The target is a WH2 domain-containing protein from Agaricomycetes: MPSKLAFLQALIIELGLYTSMPSLPNSLRAAKAVLKSQVFLNVRDYLAVRQQGVDALREVMHPSRSALMREIRGGKKAPRKTVKDRGLDVLLVTCYR

The starting design is an 84-residue minibinder: MSEFEEFVEEMKEQIIKEFERFMKSVENLSKDDKTNLFYGYFTLNAAYLRFLLEENGFSEKEIKKVLKKAEKDFERYLKREKKQ

The site is mostly helical. It includes hydrophobic target residues such as F7, A10, L11, I13 and L47, polar ones such as E14, R50, Q51 and R86, and loop residues such as P2 and Y18. Every structure and binding effect here is computed rather than measured. Substitutions are always in the binder, and each variant is compared with the template, the best design so far.

The starting design cannot be placed reliably on the target, so its contacts are unknown. Is binding impaired by E18→H in the first helix and T43→V, L52→A and E55→D in the second? No, it is predicted to be preserved. H18 hydrogen-bonds to target E14 and the R50 backbone, and V43 rests against target P2 and F7. These contacts bring no clear gain, so the template stays.

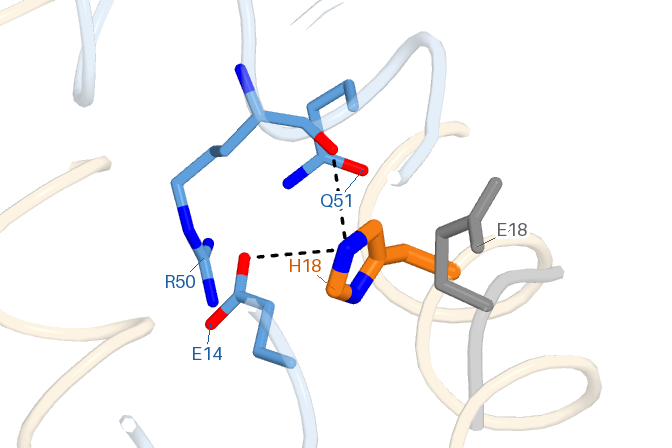
E18→H near target E14, R50 and Q51, with the old side chain gray, the new one orange and target residues blue. Only one of the repeated predictions is pictured each time, with dashes for its possible hydrogen bonds; the text counts only contacts that most of the models share.

Are L44→R and E55→Y, both in the second helix, expected to increase affinity? No; a decrease is expected. This variant cannot be placed reliably either, leaving no contacts to explain the loss.

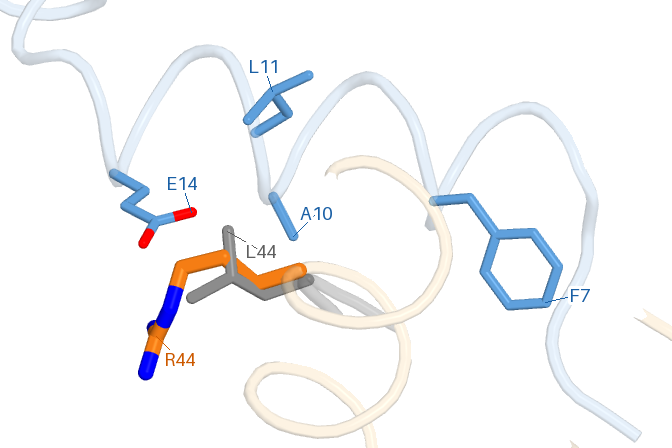
L44→R near target F7, A10, L11 and E14, with the old binder laid onto the new pose.

Judge E20→R, L37→V, Y48→W and F51→W, still on the starting design: does binding drop? No, in the prediction it climbs. V37 meets target I13, W48 lies along target L47, R50 and Q51 and hydrogen-bonds to the L47 backbone, and W51 covers target L47 and A48. R20 finds no lasting partner. The broad rings plausibly anchor the second helix, though no substitution is isolated. All four enter the template.

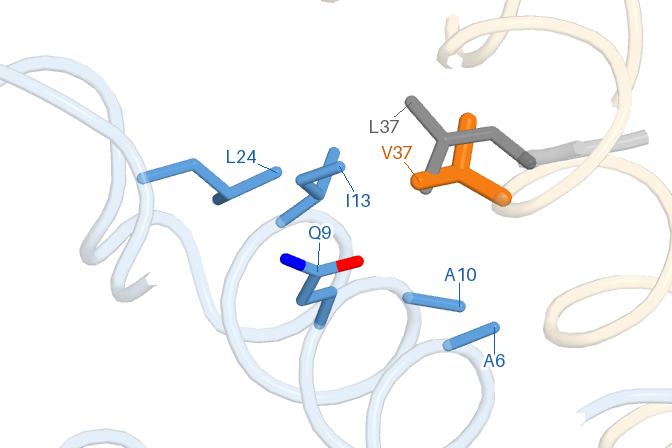
L37→V near target A6, Q9, A10, I13 and L24.

Binder R21 grazes target G53, and binder R50 sits against the like-charged target R86. After R21→M and R50→E, does the binder bind more or less avidly? Neither; modelled binding looks unchanged. M21 holds nothing, while E50 forms a salt bridge with target R86. Binder E54 loses its own bridge to that arginine, so one pairing may simply replace another.

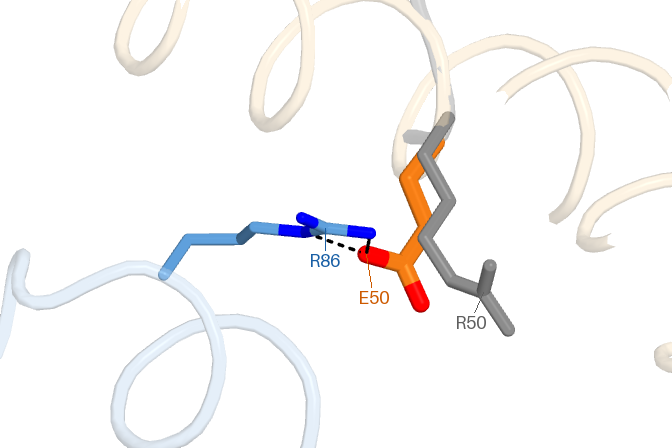
R50→E beside target R86.

Binder A47 also touches target R86, hydrogen-bonding to it through the backbone. How would you classify A47→W with R50→W: affinity-enhancing, affinity-reducing or neutral? Neutral, by prediction. Both rings lie against target R86, and W47 also reaches target F7. Bulk alone seems to buy little here, and the template stands.

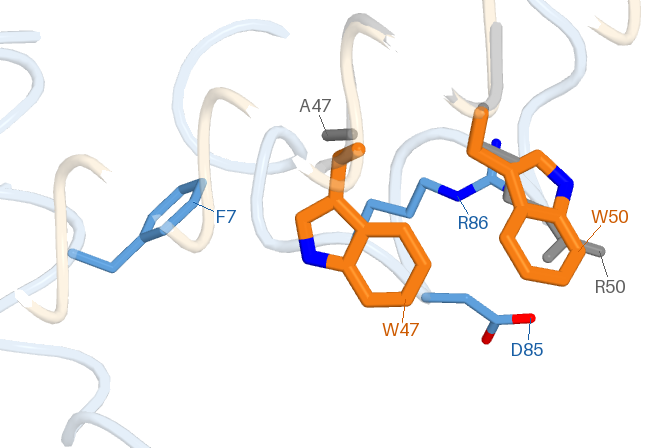
A47→W and R50→W near target F7, D85 and R86.

Binder I15 brushes target Q51, and T43 leans on target F7. Would binding be better or worse after I15→R and T43→E? Far better, as modelled. R15 has no lasting contact, while E43 spans target P2 and F7. Elsewhere, binder Q14 gains a hydrogen bond to the target Q51 backbone, and N36 one to target Q9. The binder may be seating better overall, but the contacts do not fully explain so large a gain. Both substitutions are carried forward.

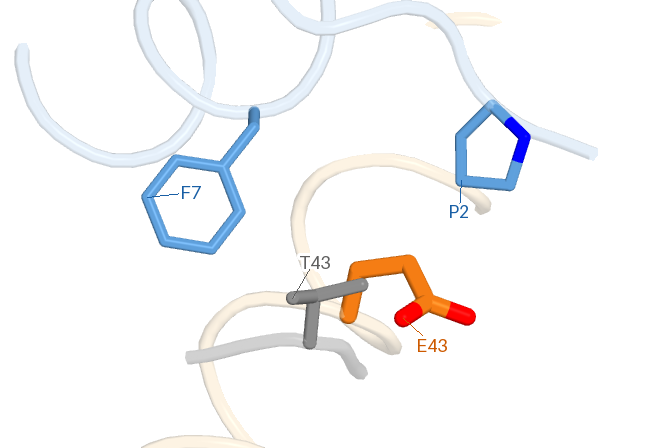
T43→E beside target P2 and F7.

Binder E18 touches target G53, V26 touches target I13, and Y41 skims target A10, E14 and R50. Is binding impaired by E18→K, V26→L and Y41→K? Yes, severely, in the prediction. L26 keeps its contact, but K18 has none. K41 bridges to target E14 while approaching the positive target R50, and binder F22 loses target A10. Repulsion and disturbed packing may outweigh the new salt bridge.

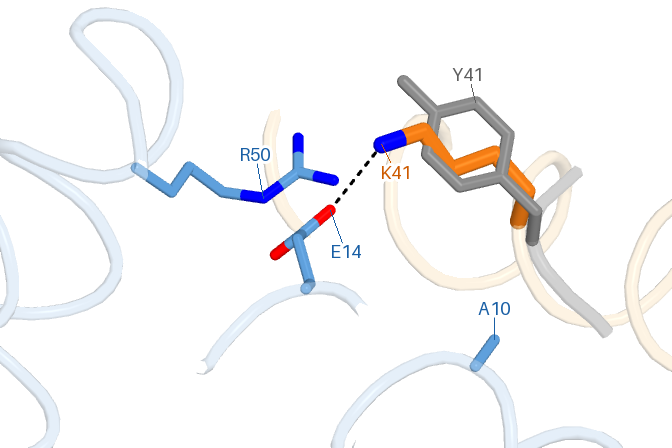
Y41→K near target A10, E14 and R50.

Binder Q14 hydrogen-bonds to the target Q51 backbone, E18 touches target G53, and A47 touches target R86. Are Q14→D, E18→S and A47→I expected to increase affinity? Yes, an increase is expected. D14 only grazes target Q51, but S18 now hydrogen-bonds to it, as binder R21 does to its backbone. I47 nestles among target F7, R86 and L88, where a branched hydrophobic side chain plausibly fits well. All three join the template.

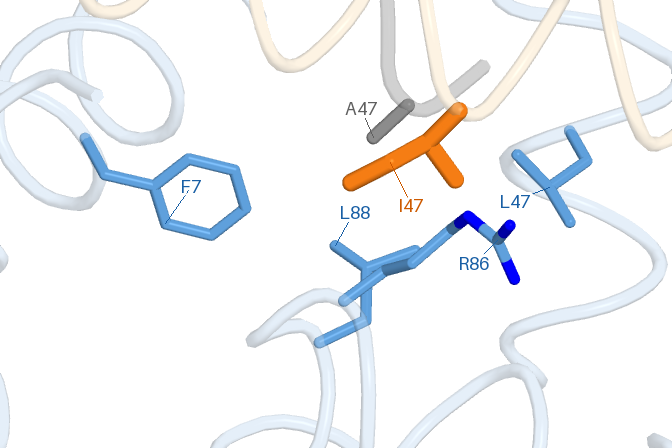
A47→I among target F7, L47, R86 and L88.

Binder V26 contacts target I13, G40 lies lightly over target P2, A6, F7 and A10, and I47 meets target F7, R86 and L88. Judge V26→A, G40→S and I47→V: does binding drop? Yes, the predicted drop is steep. A26 scarcely reaches target I13, and V47 keeps only target R86. S40 hydrogen-bonds to the backbone of target A6 and F7, but binder N36 loses target Q9. Thinner hydrophobic packing and crowding at position 40 could both contribute.

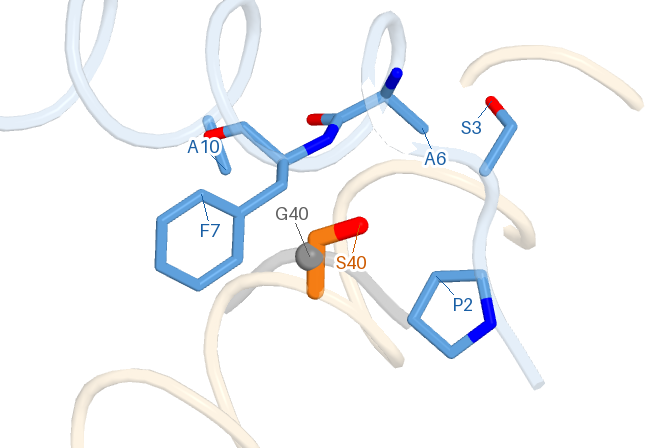
G40→S near target P2, S3, A6, F7 and A10.

Binder S25 brushes target I13 and Y18, L44 sits among target F7, A10, L11 and Y46, and K65 in the third helix has no partner. After S25→A, L44→I and K65→R, is binding more or less avid? Apparently neither; the prediction is about the same. Each new residue behaves like the old, suggesting that the hydrophobic patch accepts either leucine or isoleucine. The template is retained.

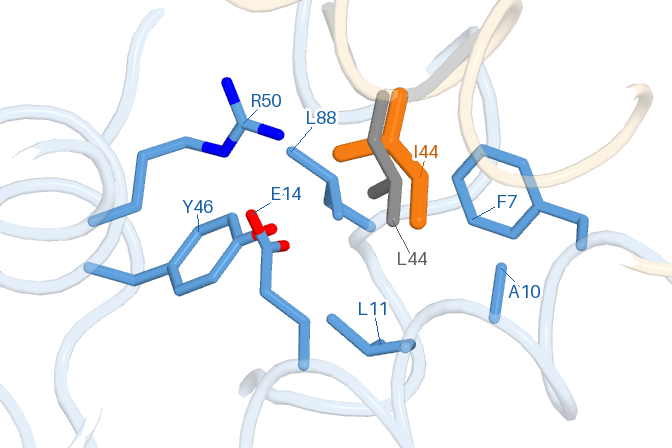
L44→I among target F7, A10, L11, E14, Y46, R50 and L88.

Binder E55 forms a salt bridge with target R44. Is E55→Q, together with L44→I on that same patch, enhancing, reducing or neutral? It is computed to be neutral. I44 again keeps the leucine's partners, while Q55 gives up the bridge, which therefore seems to contribute little.

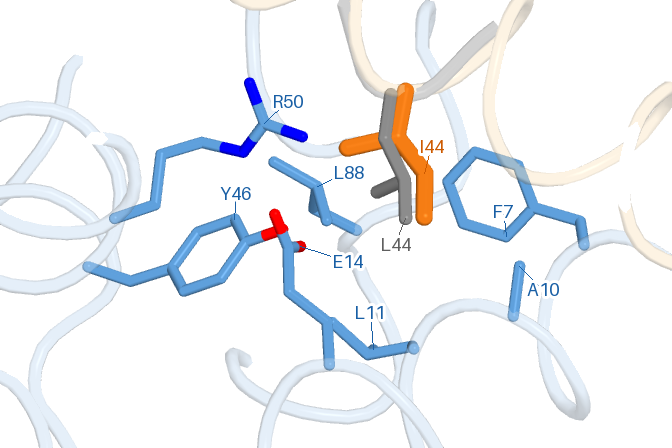
L44→I near target F7, A10, L11, E14, Y46, R50 and L88.

Binder R15 grazes target Q51, L44 and I47 flank target F7, and binder R50 is near target R86. Would binding be better or worse after R15→F, L44→E, I47→L and R50→M? Much worse, the prediction says. F15 and L47 keep the old contacts, and M50 lies against target R86. E44 bridges to target R50, but loses target Y46 and approaches the negative target E14. Putting a charge on the hydrophobic patch is a likely cost.

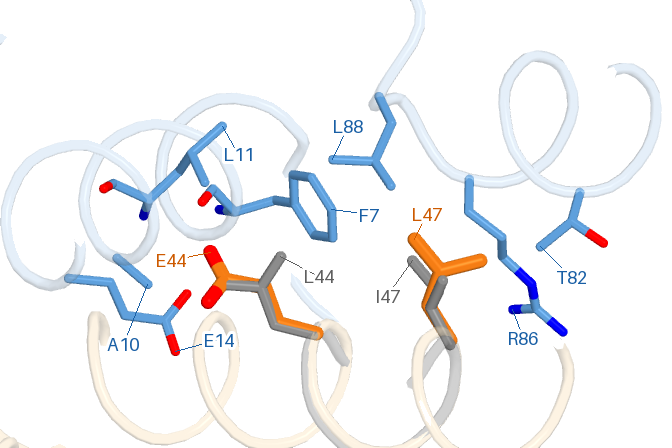
L44→E and I47→L near target F7, A10, L11, E14, T82, R86 and L88.

Binder S2, in a loop, has no target partner, while G40 lies close over the start of the target chain. Is binding impaired by S2→T and G40→A? Yes, it is predicted to be impaired. T2 also contacts nothing. A40 presses on target P2 and A6, while binder N36, Y39 and E43 lose target Q9, P2 and M1 respectively. Even a methyl group may wedge these surfaces apart.

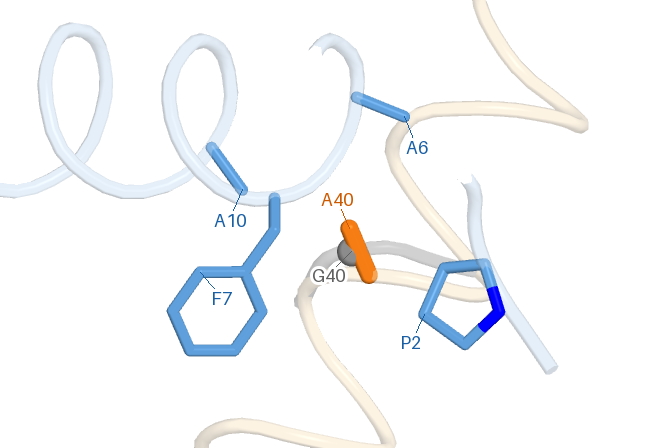
G40→A near target P2, A6, F7 and A10.

Binder L29, in a loop, contacts target Y18 and L24. Y41 skims target E14, L44 occupies the hydrophobic patch, and E55 pairs with target R44. Are L29→I, Y41→D, L44→F and E55→P expected to increase affinity? No; a large decrease is expected, and the binder can no longer be placed reliably. A bulky ring at 44, an acid near target E14 and a helix-breaking proline are all possible causes.

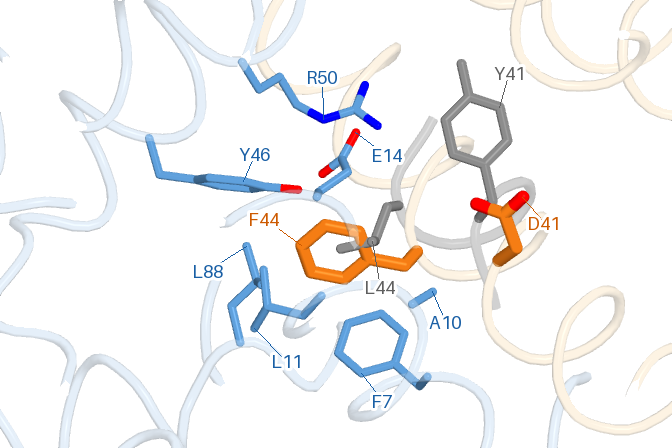
L44→F and Y41→D near target F7, A10, L11, E14, Y46, R50 and L88, with the variant laid onto the earlier pose.

Binder F22 covers target A10 and I13, L44 and I47 flank target F7, and E55 pairs with target R44. Judge F22→Y, L44→Y, I47→L and E55→I: does binding drop? Yes, sharply, in the model. No dependable arrangement emerges, so we can only suspect that the tyrosines bring too much bulk or polarity to hydrophobic surfaces.

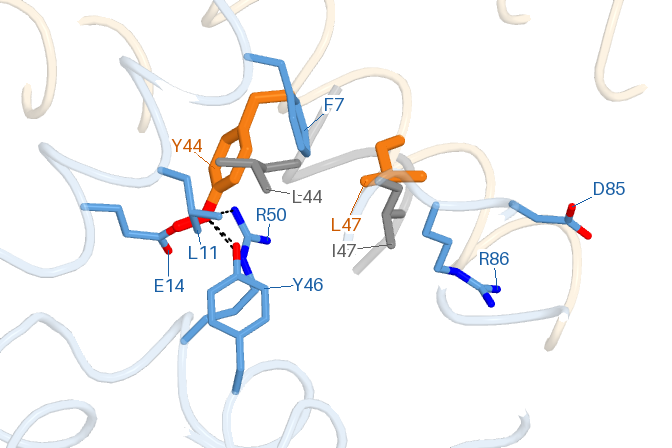
L44→Y and I47→L near target F7, L11, E14, Y46, R50, D85 and R86.

Binder L29 contacts target Y18 and L24, Y39 touches target P2, and Y41 and L44 both lie by target A10. After L29→K, Y39→W, Y41→E and L44→R, is binding more or less avid? Far less avid, the computation suggests, with no trustworthy complex. Charges replacing the two leucines probably suit their hydrophobic partners poorly, consistent with the earlier losses involving charged residues at 44.

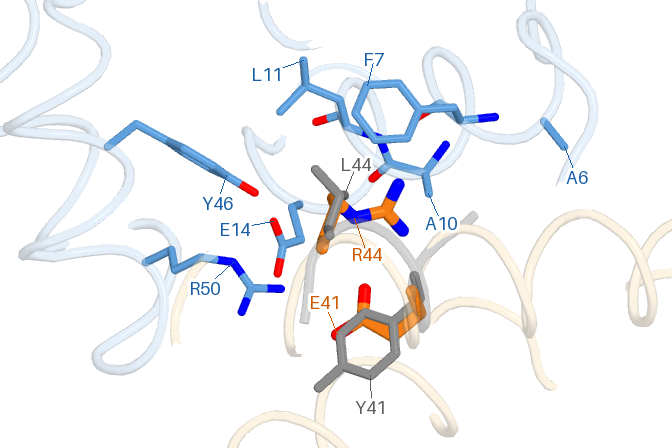
L44→R and Y41→E near target A6, F7, A10, L11, E14, Y46 and R50, with the variant laid onto the earlier pose.

Binder F22 and G40 both adjoin target A10, and S25 brushes target I13 and Y18. How would you classify F22→L, S25→M and G40→F? Strongly affinity-reducing, by prediction, and the binder's position becomes uncertain. If alanine crowds position 40, phenylalanine should crowd it more, though the other substitutions may share the blame.

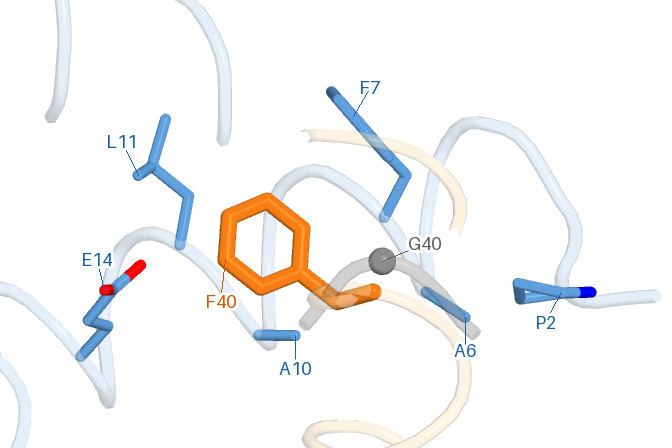
G40→F near target P2, A6, F7, A10, L11 and E14.

Binder F22 covers target A10 and I13, V37 meets target I13, and W48 lies along target L47, R50 and Q51. Would binding be better or worse after F22→S, V37→T and W48→Q? Far worse, as computed. S22 only grazes target I13, though T37 still touches it. Q48 keeps the backbone hydrogen bond and adds one to target R50, but leaves target Q51. Polar contacts apparently cannot replace the surface that the two rings covered.

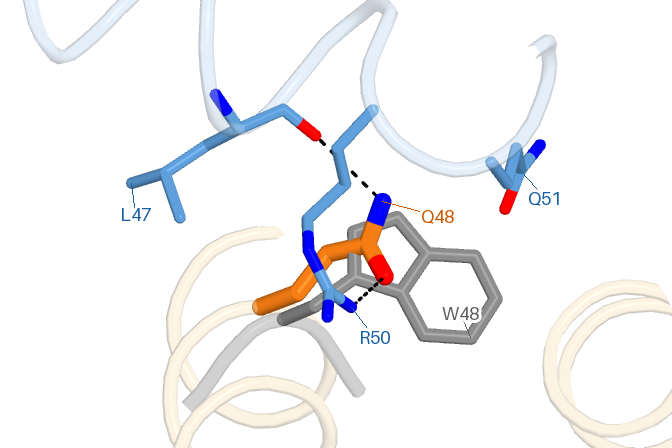
W48→Q near target L47, R50 and Q51.

The best design carries Q14→D, I15→R, E18→S, E20→R, L37→V, T43→E, A47→I, Y48→W and F51→W. It is predicted to bind far better than the start, with a confidently modelled interface: MSEFEEFVEEMKEDRIKSFRRFMKSVENLSKDDKTNVFYGYFELNAIWLRWLLEENGFSEKEIKKVLKKAEKDFERYLKREKKQ

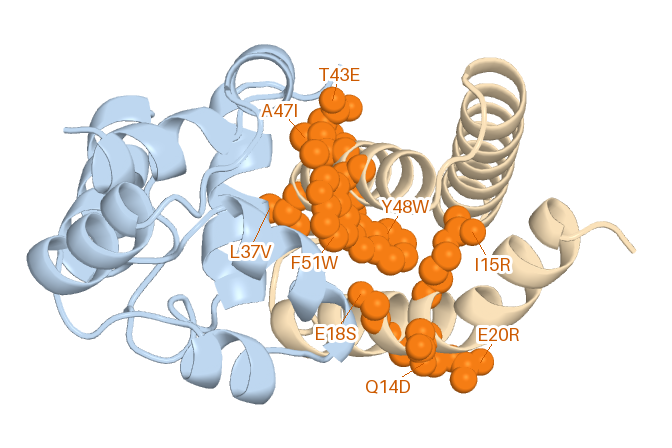
The final complex, with the target pale blue, the binder pale orange and side chains that differ from the start as orange spheres.

What does this target want? Most substitutions came in groups, so the individual preferences are inferences. The predictions favor a hydrophobic center on the binder's second helix: leucine or isoleucine at 44 against target F7, A10, L11 and Y46, isoleucine at 47 against target F7, R86 and L88, and glycine at 40 for a close approach. They favor tryptophans at 48 and 51 over target L47, and binder F22, V26 and V37 around target I13, with L29 against target Y18 and L24.

Around this center, the favored design has binder E43 along target M1, P2 and F7, and hydrogen bonds from binder S18 and R21 to target Q51, N36 to target Q9 and N45 to target R50. Charge pairing at binder positions 50 and 55 seems to matter little. The predictions disfavor any side chain at 40, charged or aromatic residues at 44, charges at 41, and trading large hydrophobic contacts for small or polar ones.